# Tuning an antibody against a HicA family toxin

The starting design is an antibody Fv, a pair of heavy-chain and light-chain variable domains, and it has no reliably predicted position on its target, a HicA family toxin from a type II toxin-antitoxin system. Every structure and outcome here comes from computation, with nothing measured at the bench.

Target sequence: MSKLPIISGQECVRALQRLGYTISRQKGSHIRMRHESRPPVTVPDHNELDRGTLRAIIRQAKLSVDEFVDML

Starting design: VH: QVQLVQSGAEVKKPGASVKVSCKASGYTSTYALVHWVRQAPGQGLEWMGRISLDNGYTKYAPRLQDRVTMTRDTSTSTVYMELSSLRSEDTAVYYCARYDWPSIYIEIDELYWGQGTTVTVSS VL: DVVMTQSPLSLPVTLGQPASISCKSSQSRRASLLRRLLNWFQQRPGQSPRRLIYKASNRDSGVPDRFSGSGSGTDFTLKISRVEAEDVGVYYCMQDLHFPPTFGQGTRLEIK

Predicted structure:
């Protein structure tokens, strides 16, 4: 299991886009993303994501940490 | 519009280290990654790793991860790639490639290449 | 590492004729995503590589429309509808789905 890096919300969104997610809307500082076969996720648009928050997003997306980190 | 200028050619002995620089000038976007790719004489392209310019996060090819280090100096718009414990098979042209994405809401990105840096490792 | 196999490795073409280059991934896991992360590069003699195609079929900025990419699953194709003298060089496919990113071995296009 790879160690989660410290990344921004925008970098998280970019990685999810490479995995086929698209932005469905933004509400304040939160970006809602959808995927045709995976659960939707919400990404805080912060300069630095808390690692716990990032881990929860990865879990919600049904991704392993390695699958996500490979897309960074 | 972005130009990448790499440092000059290097000749090294086996066991030494080399540090190649890649300096950006011109317009820069909010987010960028710099990749390093090398090409041995007469051979194809090999991905070495990348560095995120906004937070310095790095990811390295597993075959090289024990020997490669990538760093950035944001004040000079320069990225460095250092390869240690050089071997003759590290003789190659080393390229930096800068990947810009100005906005996550616009899925358009731009890829710029440096001119390449020849590193020769010989005894 | 994932192996990207190109064919042919050497491609002599008459000016004005079409050219076609095949690229096949050794890894079928999550291959439905590979199309999103399959790139084509051109390297002219003595020059740095440049990206031609991203997401398997999208032409990069400034790339002439005689270049097209297609494919799905593990099999992809780059086509040049009418080869011009400036198209001489080596063409590489690259996958960015399975870490680490890997290039095909290259296809050398020459005018015969």
């Amino acid at each position: 299991m790879s160690k989660l890096p410290i990344i921004s919300g925008q970098e998280c969104v970019r990685a999810l886009q490479r995995l086929g997610y698209t932005i469905s809307r933004q509400k304040g500082s939160h970006i809602r993303m959808r995927h045709e076969s995976r659960p939707p996720v919400t990404v805080p648009d912060h300069n630095e994501l808390d690692r716990g928050t990032l881990r929860a997003i990865i879990r919600q997306a049904k991704l392993s940490v390695d699958e996500f980190v490979d897309m960074l | 519009q972005v130009q990448l200028v790499q440092s000059g050619a290097e000749v090294k002995k086996p066991g030494a280290s080399v540090k190649v620089s890649c300096k950006a000038s011109g317009y820069t976007s909010t987010y960028a990654l710099v990749h390093w790719v090398r090409q041995a004489p007469g051979q194809g392209l090999e991905w070495m790793g990348r560095i995120s310019l906004d937070n310095g996060y790095t990811k390295y090819a597993p075959r090289l991860q024990d020997r490669v280090t990538m760093t950035r100096d944001t004040s000079t718009s320069t990225v460095y790639m250092e390869l240690s414990s050089l071997r003759s098979e590290d003789t190659a042209v080393y390229y930096c490639a800068r990947y810009d994405w100005p906005s996550i809401y616009i899925e358009i990105d731009e890829l710029y290449w440096g001119q390449g840096t020849t590193v020769t490792v010989s005894s | 590492d994932v192996v990207m196999t190109q064919s042919p490795l050497s491609l002599p073409v008459t000016l004005g004729q079409p050219a076609s280059i095949s690229c096949k991934s050794s890894q079928s896991r999550r291959a439905s995503l590979l199309r999103r992360l399959l790139n084509w590069f051109q390297q002219r003699p003595g020059q740095s590589p440049r990206r031609l195609i991203y997401k398997a079929s999208n032409r990069d900025s400034g790339v002439p429309d005689r270049f097209s990419g297609s494919g799905s699953g593990t099999d992809f194709t780059l086509k040049i509808s009418r080869v011009e003298a400036e198209d001489v060089g080596v063409y590489y496919c690259m996958q960015d789905l399975h870490f680490p990113p890997t290039f095909g071995q290259g296809t050398r296009l020459e005018i015969k």

Residues are numbered sequentially along each chain, not by an antibody numbering scheme. Each mutant is built on the running best, initially the starting design, and compared with it.

1. What happens when heavy-chain Lys59 changes to Tyr? This puts an aromatic ring in place of a positive charge in the CDR-H2 loop, where the lysine has no assignable partner. Result: a predicted loss. The mutant has no dependable placement either, so contacts cannot explain the difference.

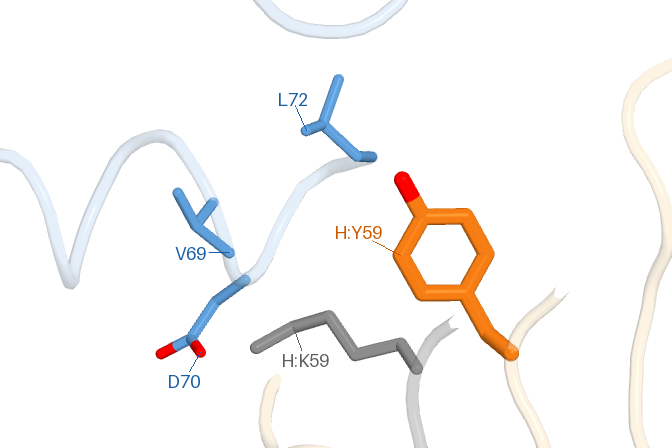
Heavy-chain Lys59 to Tyr, with the old side chain in gray, the new one in orange, and target Val69, Asp70 and Leu72 in blue. Dashes in these pictures mark polar contacts in a single prediction; the discussion ignores those that don't recur across predictions.

2. What about heavy-chain Arg50 to Phe together with heavy-chain Ile104 to Thr? CDR-H2 gives up a charge and CDR-H3 gets a smaller, more polar side chain, both at sites with uncertain contacts. Result: the predicted effect is negative. The complex stays unresolved, and neither change can be singled out.

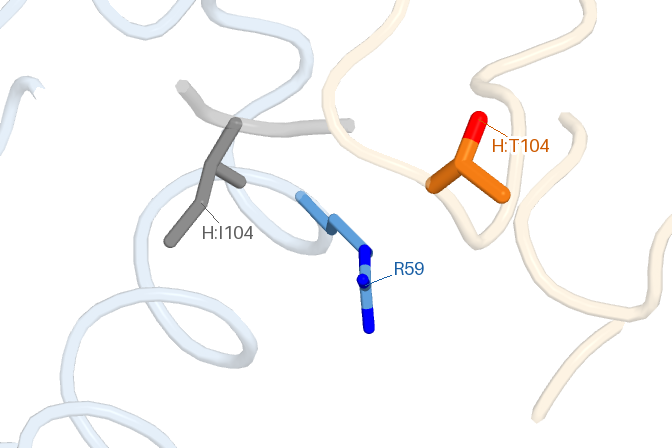
Heavy-chain Ile104 to Thr, shown with target Arg59.

3. How does heavy-chain Asn55 to Asp fare? This CDR-H2 residue, whose partners are undefined, keeps its shape and acquires a negative charge. Result: a predicted loss, with no trustworthy structure to suggest why.

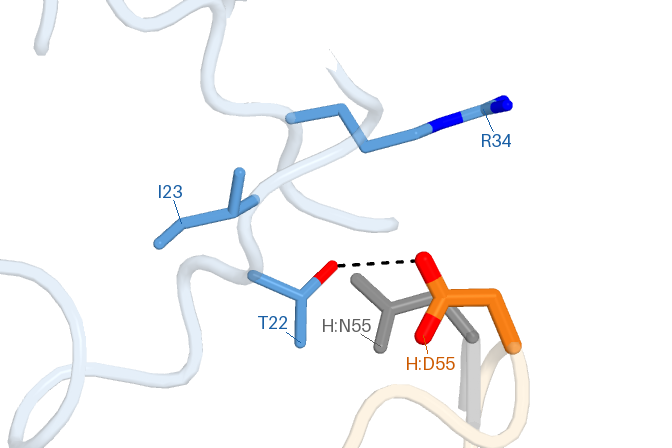
Heavy-chain Asn55 to Asp, shown with target Thr22, Ile23 and Arg34.

4. What does heavy-chain Ile104 to Ser do? A branched hydrocarbon with no established contacts becomes a small side chain bearing a hydroxyl. Result: the predicted effect is negative. Hydrophobic bulk may matter here, although the placement is too uncertain to show it.

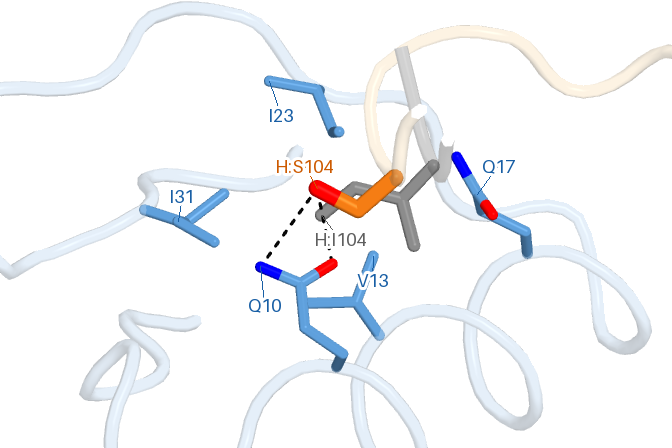
Heavy-chain Ile104 to Ser, shown with target Gln10, Val13, Gln17, Ile23 and Ile31.

5. How does heavy-chain Lys59 to Phe compare? The lysine, still without a known partner, gives way to a wholly nonpolar ring. Result: this is a predicted loss, and the docking remains unclear. Since Tyr and Phe both fall short, the lysine's charge or flexibility may be useful.

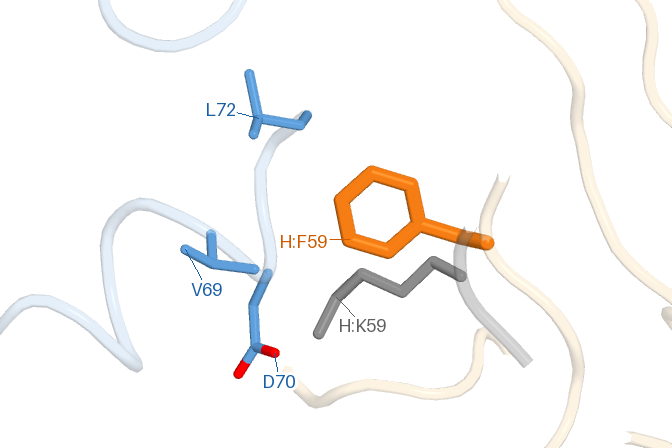
Heavy-chain Lys59 to Phe, shown with target Val69, Asp70 and Leu72.

6. What if light-chain Arg30 changes to Lys and light-chain Arg36 to Thr? Neither CDR-L1 arginine has reliable contacts; the first change keeps the charge and the second removes it. Result: the pair gives a predicted loss. No clear interface emerges to divide the responsibility.

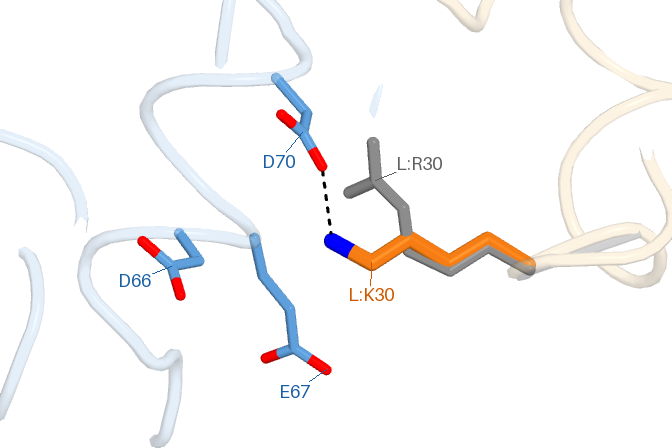
Light-chain Arg30 to Lys, shown with target Asp66, Glu67 and Asp70.

7. What comes of heavy-chain Tyr31 to Ser plus heavy-chain Ile104 to Gln? Both reduce nonpolar surface, in CDR-H1 and CDR-H3, at positions not yet placed against the target. Result: their combined predicted effect is negative, and the uncertain geometry offers no explanation.

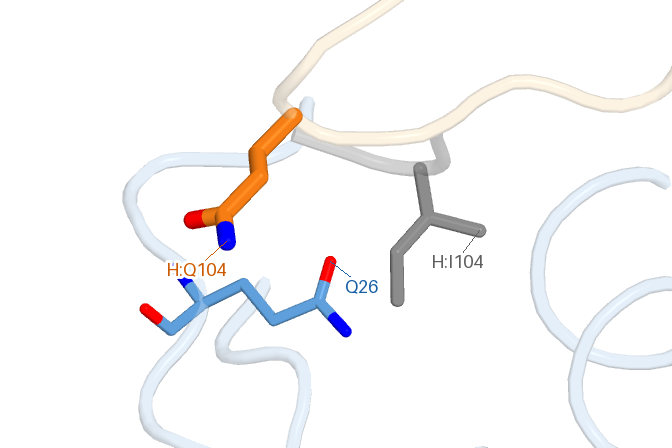
Heavy-chain Ile104 to Gln, shown with target Gln26.

8. How does the design respond to light-chain Asp96 to Ile? An acidic CDR-L3 residue with undetermined contacts becomes hydrophobic. Result: a predicted loss, again without a settled complex to interpret. The starting design remains the running best.

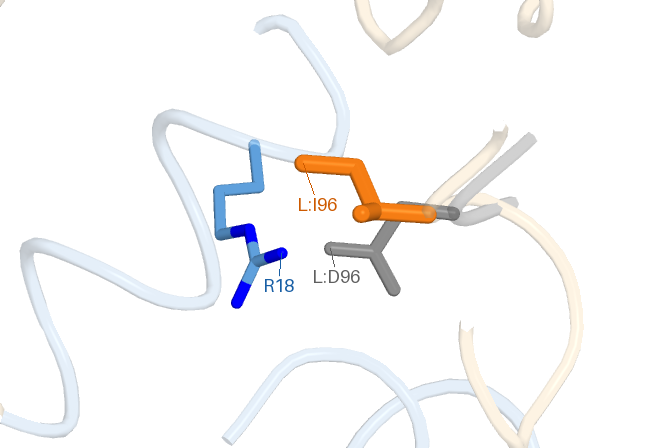
Light-chain Asp96 to Ile, shown with target Arg18.

9. What about heavy-chain Leu33 to Thr? This CDR-H1 leucine, whose contacts are also unknown, becomes shorter and more polar. Result: a predicted gain, and Thr33 is carried forward. The antibody now takes a well-defined position, although Thr33 only grazes target Arg14. So slight a contact explains little; perhaps the smaller side chain lets neighboring loops settle against the target.

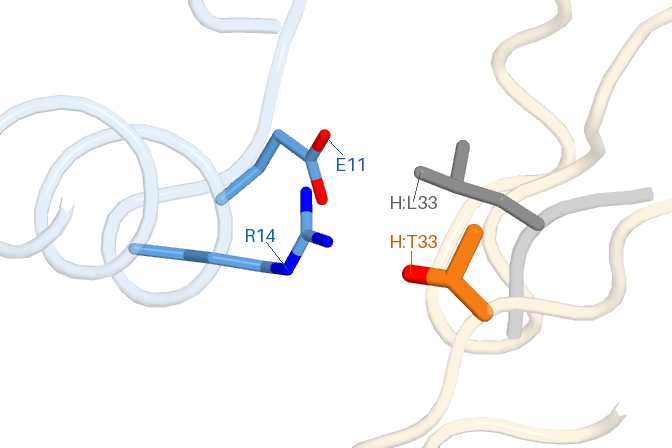
Heavy-chain Leu33 to Thr, shown with target Glu11 and Arg14.

10. What happens with heavy-chain Ser52 to Glu and light-chain Asp96 to Gly? In the running best, Ser52 hydrogen-bonds to target Glu11, while Asp96 makes a salt bridge and a backbone hydrogen bond with target Arg18. Result: a large predicted loss. The antibody no longer docks reliably. Placing an acid beside Glu11 and removing the acid that pairs with Arg18 could each hurt, but this mutant cannot separate them.

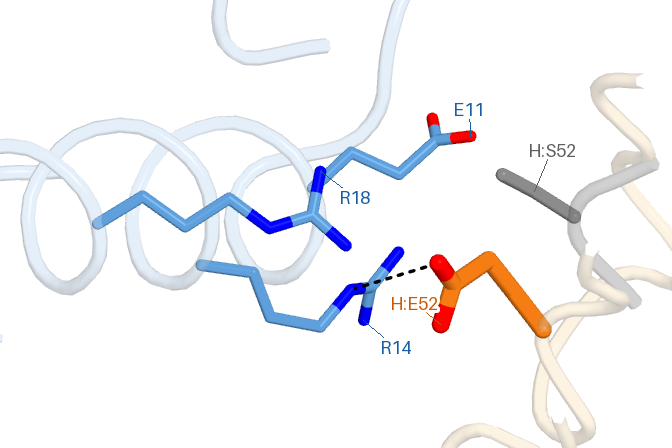
Heavy-chain Ser52 to Glu, shown with target Glu11, Arg14 and Arg18.

11. And heavy-chain Ser52 to Asn on its own? The hydroxyl that bonds to target Glu11 becomes a larger, neutral amide. Result: the predicted effect is negative, and the placement becomes uncertain. Asparagine can also donate hydrogen bonds, so limited room is a plausible reason, and one that would apply to glutamate too.

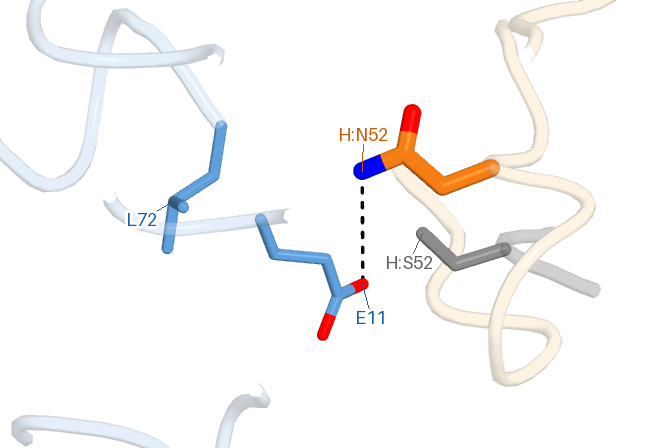
Heavy-chain Ser52 to Asn, shown with target Glu11 and Leu72.

12. What does heavy-chain Asp54 to Ala do? This CDR-H2 aspartate hydrogen-bonds to target Ser8 and lies near the likewise negative target Glu11. Result: a large predicted gain, and Ala54 joins Thr33 in the running best. The alanine only brushes Glu11, so relief of charge repulsion is the likely benefit. Contacts also shift elsewhere: heavy-chain Tyr31 now rests against target Glu11, heavy-chain Tyr57 meets target Val69, and heavy-chain Glu107 hydrogen-bonds to target Gln17. Heavy-chain Ser52 gives up its bond to Glu11.

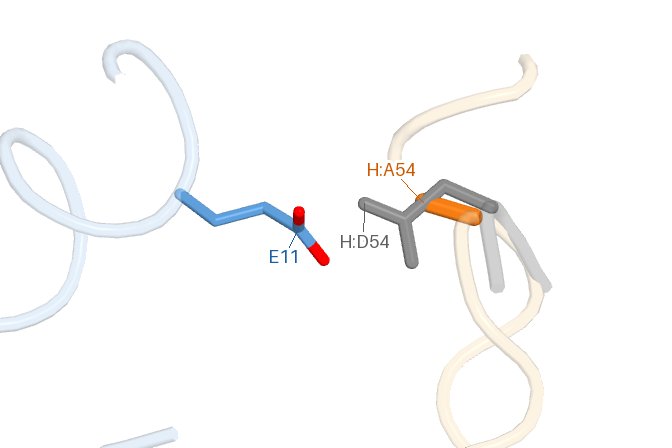
Heavy-chain Asp54 to Ala, shown with target Glu11.

13. How does light-chain Phe99 to Arg fare? The CDR-L3 ring lies against target Asp70. Result: the predicted effect is about neutral, and Phe99 stays. Arginine keeps that packing and adds a hydrogen bond to the Asp70 backbone, but brings its positive charge near target Arg18. The bond from heavy-chain Glu107 to target Gln17 also disappears, so benefits and costs may cancel.

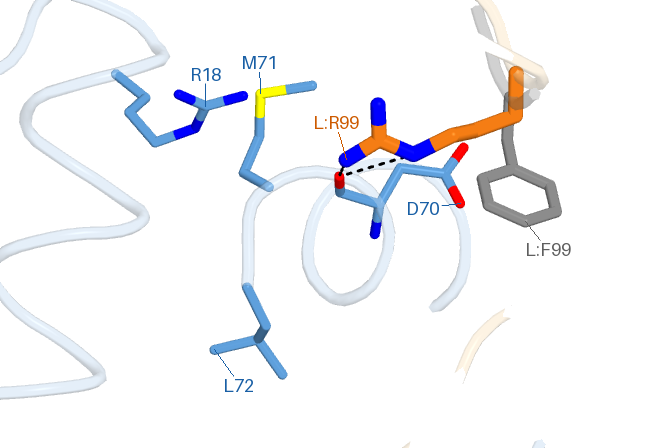
Light-chain Phe99 to Arg, shown with target Arg18, Asp70, Met71 and Leu72.

14. What about light-chain Arg36 to Thr alone? The arginine hydrogen-bonds to the backbone of target Gln17 and lies against target Gly20. Result: a predicted loss. Threonine makes only a glancing contact with target Arg18, and heavy-chain Glu107 loses touch with Gln17. The short side chain probably cannot span the distance that arginine covers.

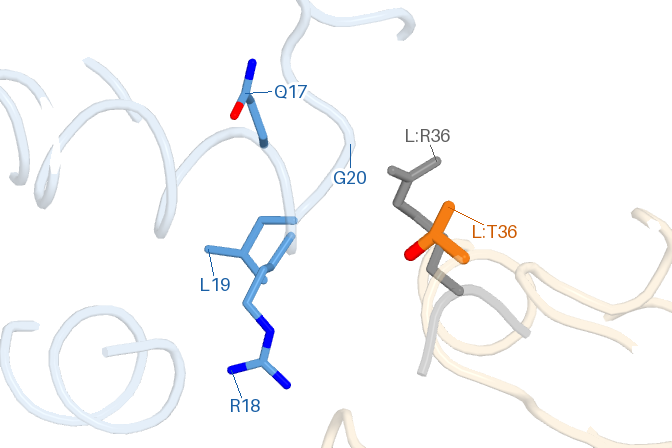
Light-chain Arg36 to Thr, shown with target Gln17, Arg18, Leu19 and Gly20.

15. What follows from heavy-chain Trp101 to Asp? This CDR-H3 tryptophan lies across target Gln10, Glu11 and Arg14 on a helix. Result: the predicted effect is strongly negative. Aspartate touches Arg14 and forms a salt bridge with it, but leaves the other two residues, and heavy-chain Tyr31 slips off Glu11. A charge pair apparently cannot replace the broad surface of the ring.

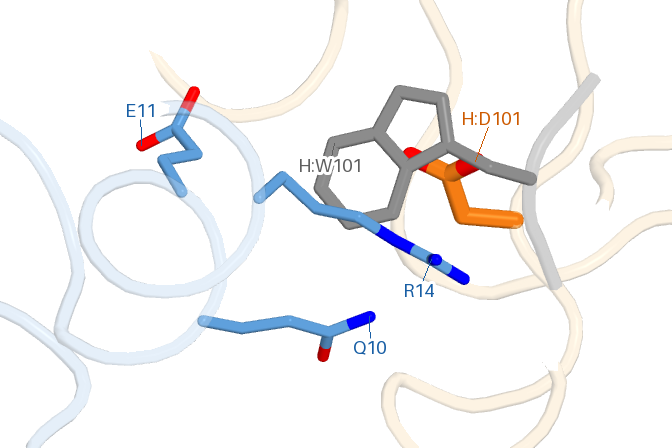
Heavy-chain Trp101 to Asp, shown with target Gln10, Glu11 and Arg14.

16. How does heavy-chain Lys59 to Tyr behave in the present running best? Here the lysine forms a salt bridge with target Asp70. Result: a large predicted loss. Tyr59 settles against target Val69 and Leu72, while heavy-chain Tyr57 loses those same contacts. At target Glu11, heavy-chain Ser52 regains its hydrogen bond and heavy-chain Tyr31 loses its packing. The new ring seems to sacrifice a salt bridge merely to take over a neighbor's job.

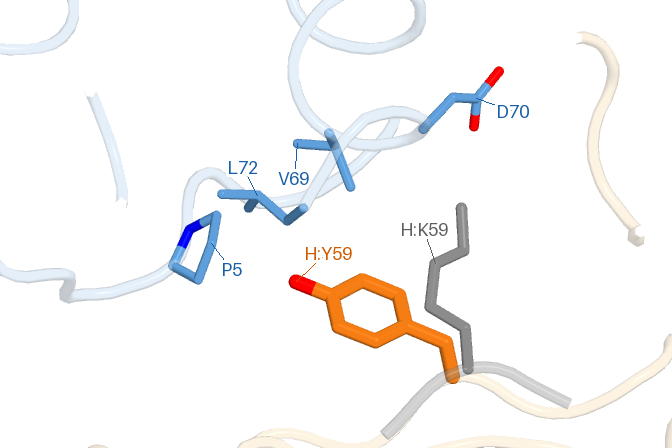
Heavy-chain Lys59 to Tyr, shown with target Pro5, Val69, Asp70 and Leu72.

17. What if heavy-chain Ile104 changes to Asp? The isoleucine nestles among target Gln10, Val13 and Ile23 and makes a backbone hydrogen bond with target Gln17. Result: the predicted loss is large, and the complex loses its defined arrangement. Burying a charge against this largely nonpolar patch is probably costly. A need for hydrophobic bulk also fits the earlier loss with Ser and, less directly, the double mutants carrying Thr or Gln.

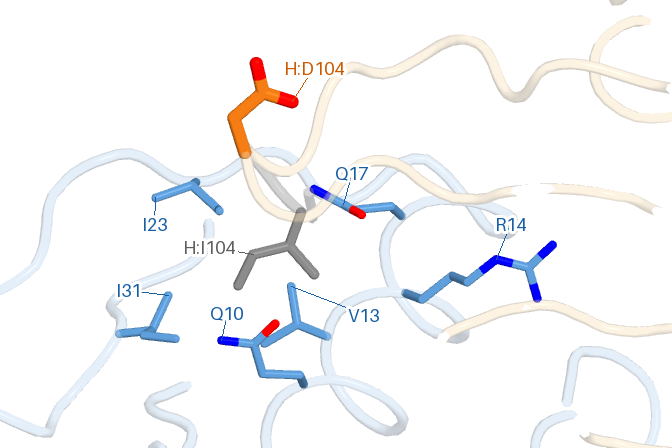
Heavy-chain Ile104 to Asp, shown with target Gln10, Val13, Arg14, Gln17, Ile23 and Ile31.

18. What do heavy-chain Tyr105 to Arg and heavy-chain Asp109 to Glu do together? In CDR-H3, Tyr105 leans on target Ile23 and hydrogen-bonds to target Gln26, while Asp109 just reaches target Arg14. Result: the predicted effect is positive, and both changes are kept. Arg105 retains the Gln26 bond without the Ile23 packing, Glu109 lies against Arg14 and forms a salt bridge, and heavy-chain Glu107 lets go of target Gln17. Glutamate's extra reach is a plausible contributor, but neither change is tested alone.

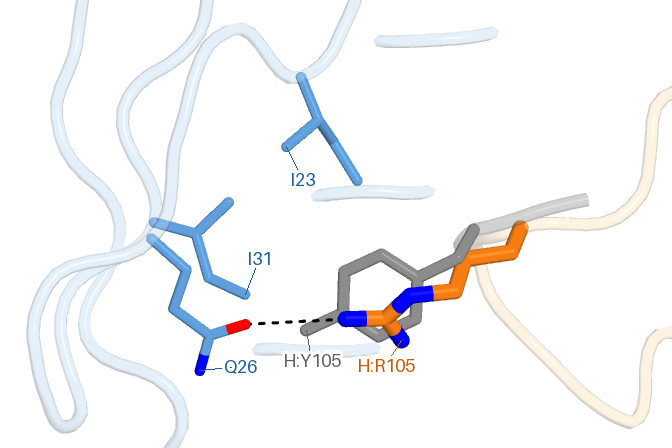
Heavy-chain Tyr105 to Arg, shown with target Ile23, Gln26 and Ile31.

The best design overall is mutant 18, a large predicted gain over the start with a confidently modelled interface. It carries four heavy-chain changes: Leu33 to Thr, Asp54 to Ala, Tyr105 to Arg and Asp109 to Glu.

Final design: VH: QVQLVQSGAEVKKPGASVKVSCKASGYTSTYATVHWVRQAPGQGLEWMGRISLANGYTKYAPRLQDRVTMTRDTSTSTVYMELSSLRSEDTAVYYCARYDWPSIRIEIEELYWGQGTTVTVSS VL: DVVMTQSPLSLPVTLGQPASISCKSSQSRRASLLRRLLNWFQQRPGQSPRRLIYKASNRDSGVPDRFSGSGSGTDFTLKISRVEAEDVGVYYCMQDLHFPPTFGQGTRLEIK

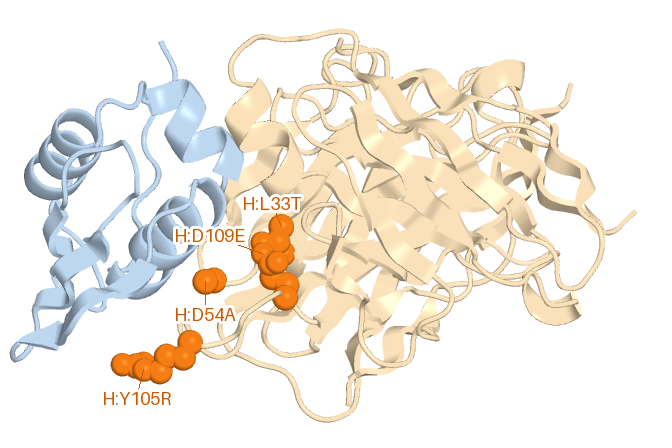
The final complex, with the target in pale blue, the antibody in pale orange, and side chains that differ from the start as orange spheres.

For this target, the predictions favor hydrophobic anchors in CDR-H3: a broad aromatic at heavy-chain 101 over target Gln10, Glu11 and Arg14, and a branched hydrocarbon at heavy-chain 104 against target Val13 and Ile23.

Around those anchors, they favor complementary charges and enough reach to meet a partner. Heavy-chain Lys59 pairs with target Asp70, light-chain Asp96 with target Arg18, and heavy-chain Glu109, favored together with Arg105, with target Arg14. Light-chain Arg36 extends to the target backbone at Gln17. The final model also has heavy-chain Tyr31 and Asn55 at target Glu11, heavy-chain Arg50 and Tyr57 at the target's C-terminal end, and light-chain Arg30 paired with target Glu67, though their individual contributions are less well tested.

Small, uncharged residues are preferred at heavy-chain 33, 52 and 54. The predictions argue against acids near target Glu11, small or polar replacements for the two anchors, shortening light-chain Arg36, and trading the salt bridge at heavy-chain 59 for an aromatic ring.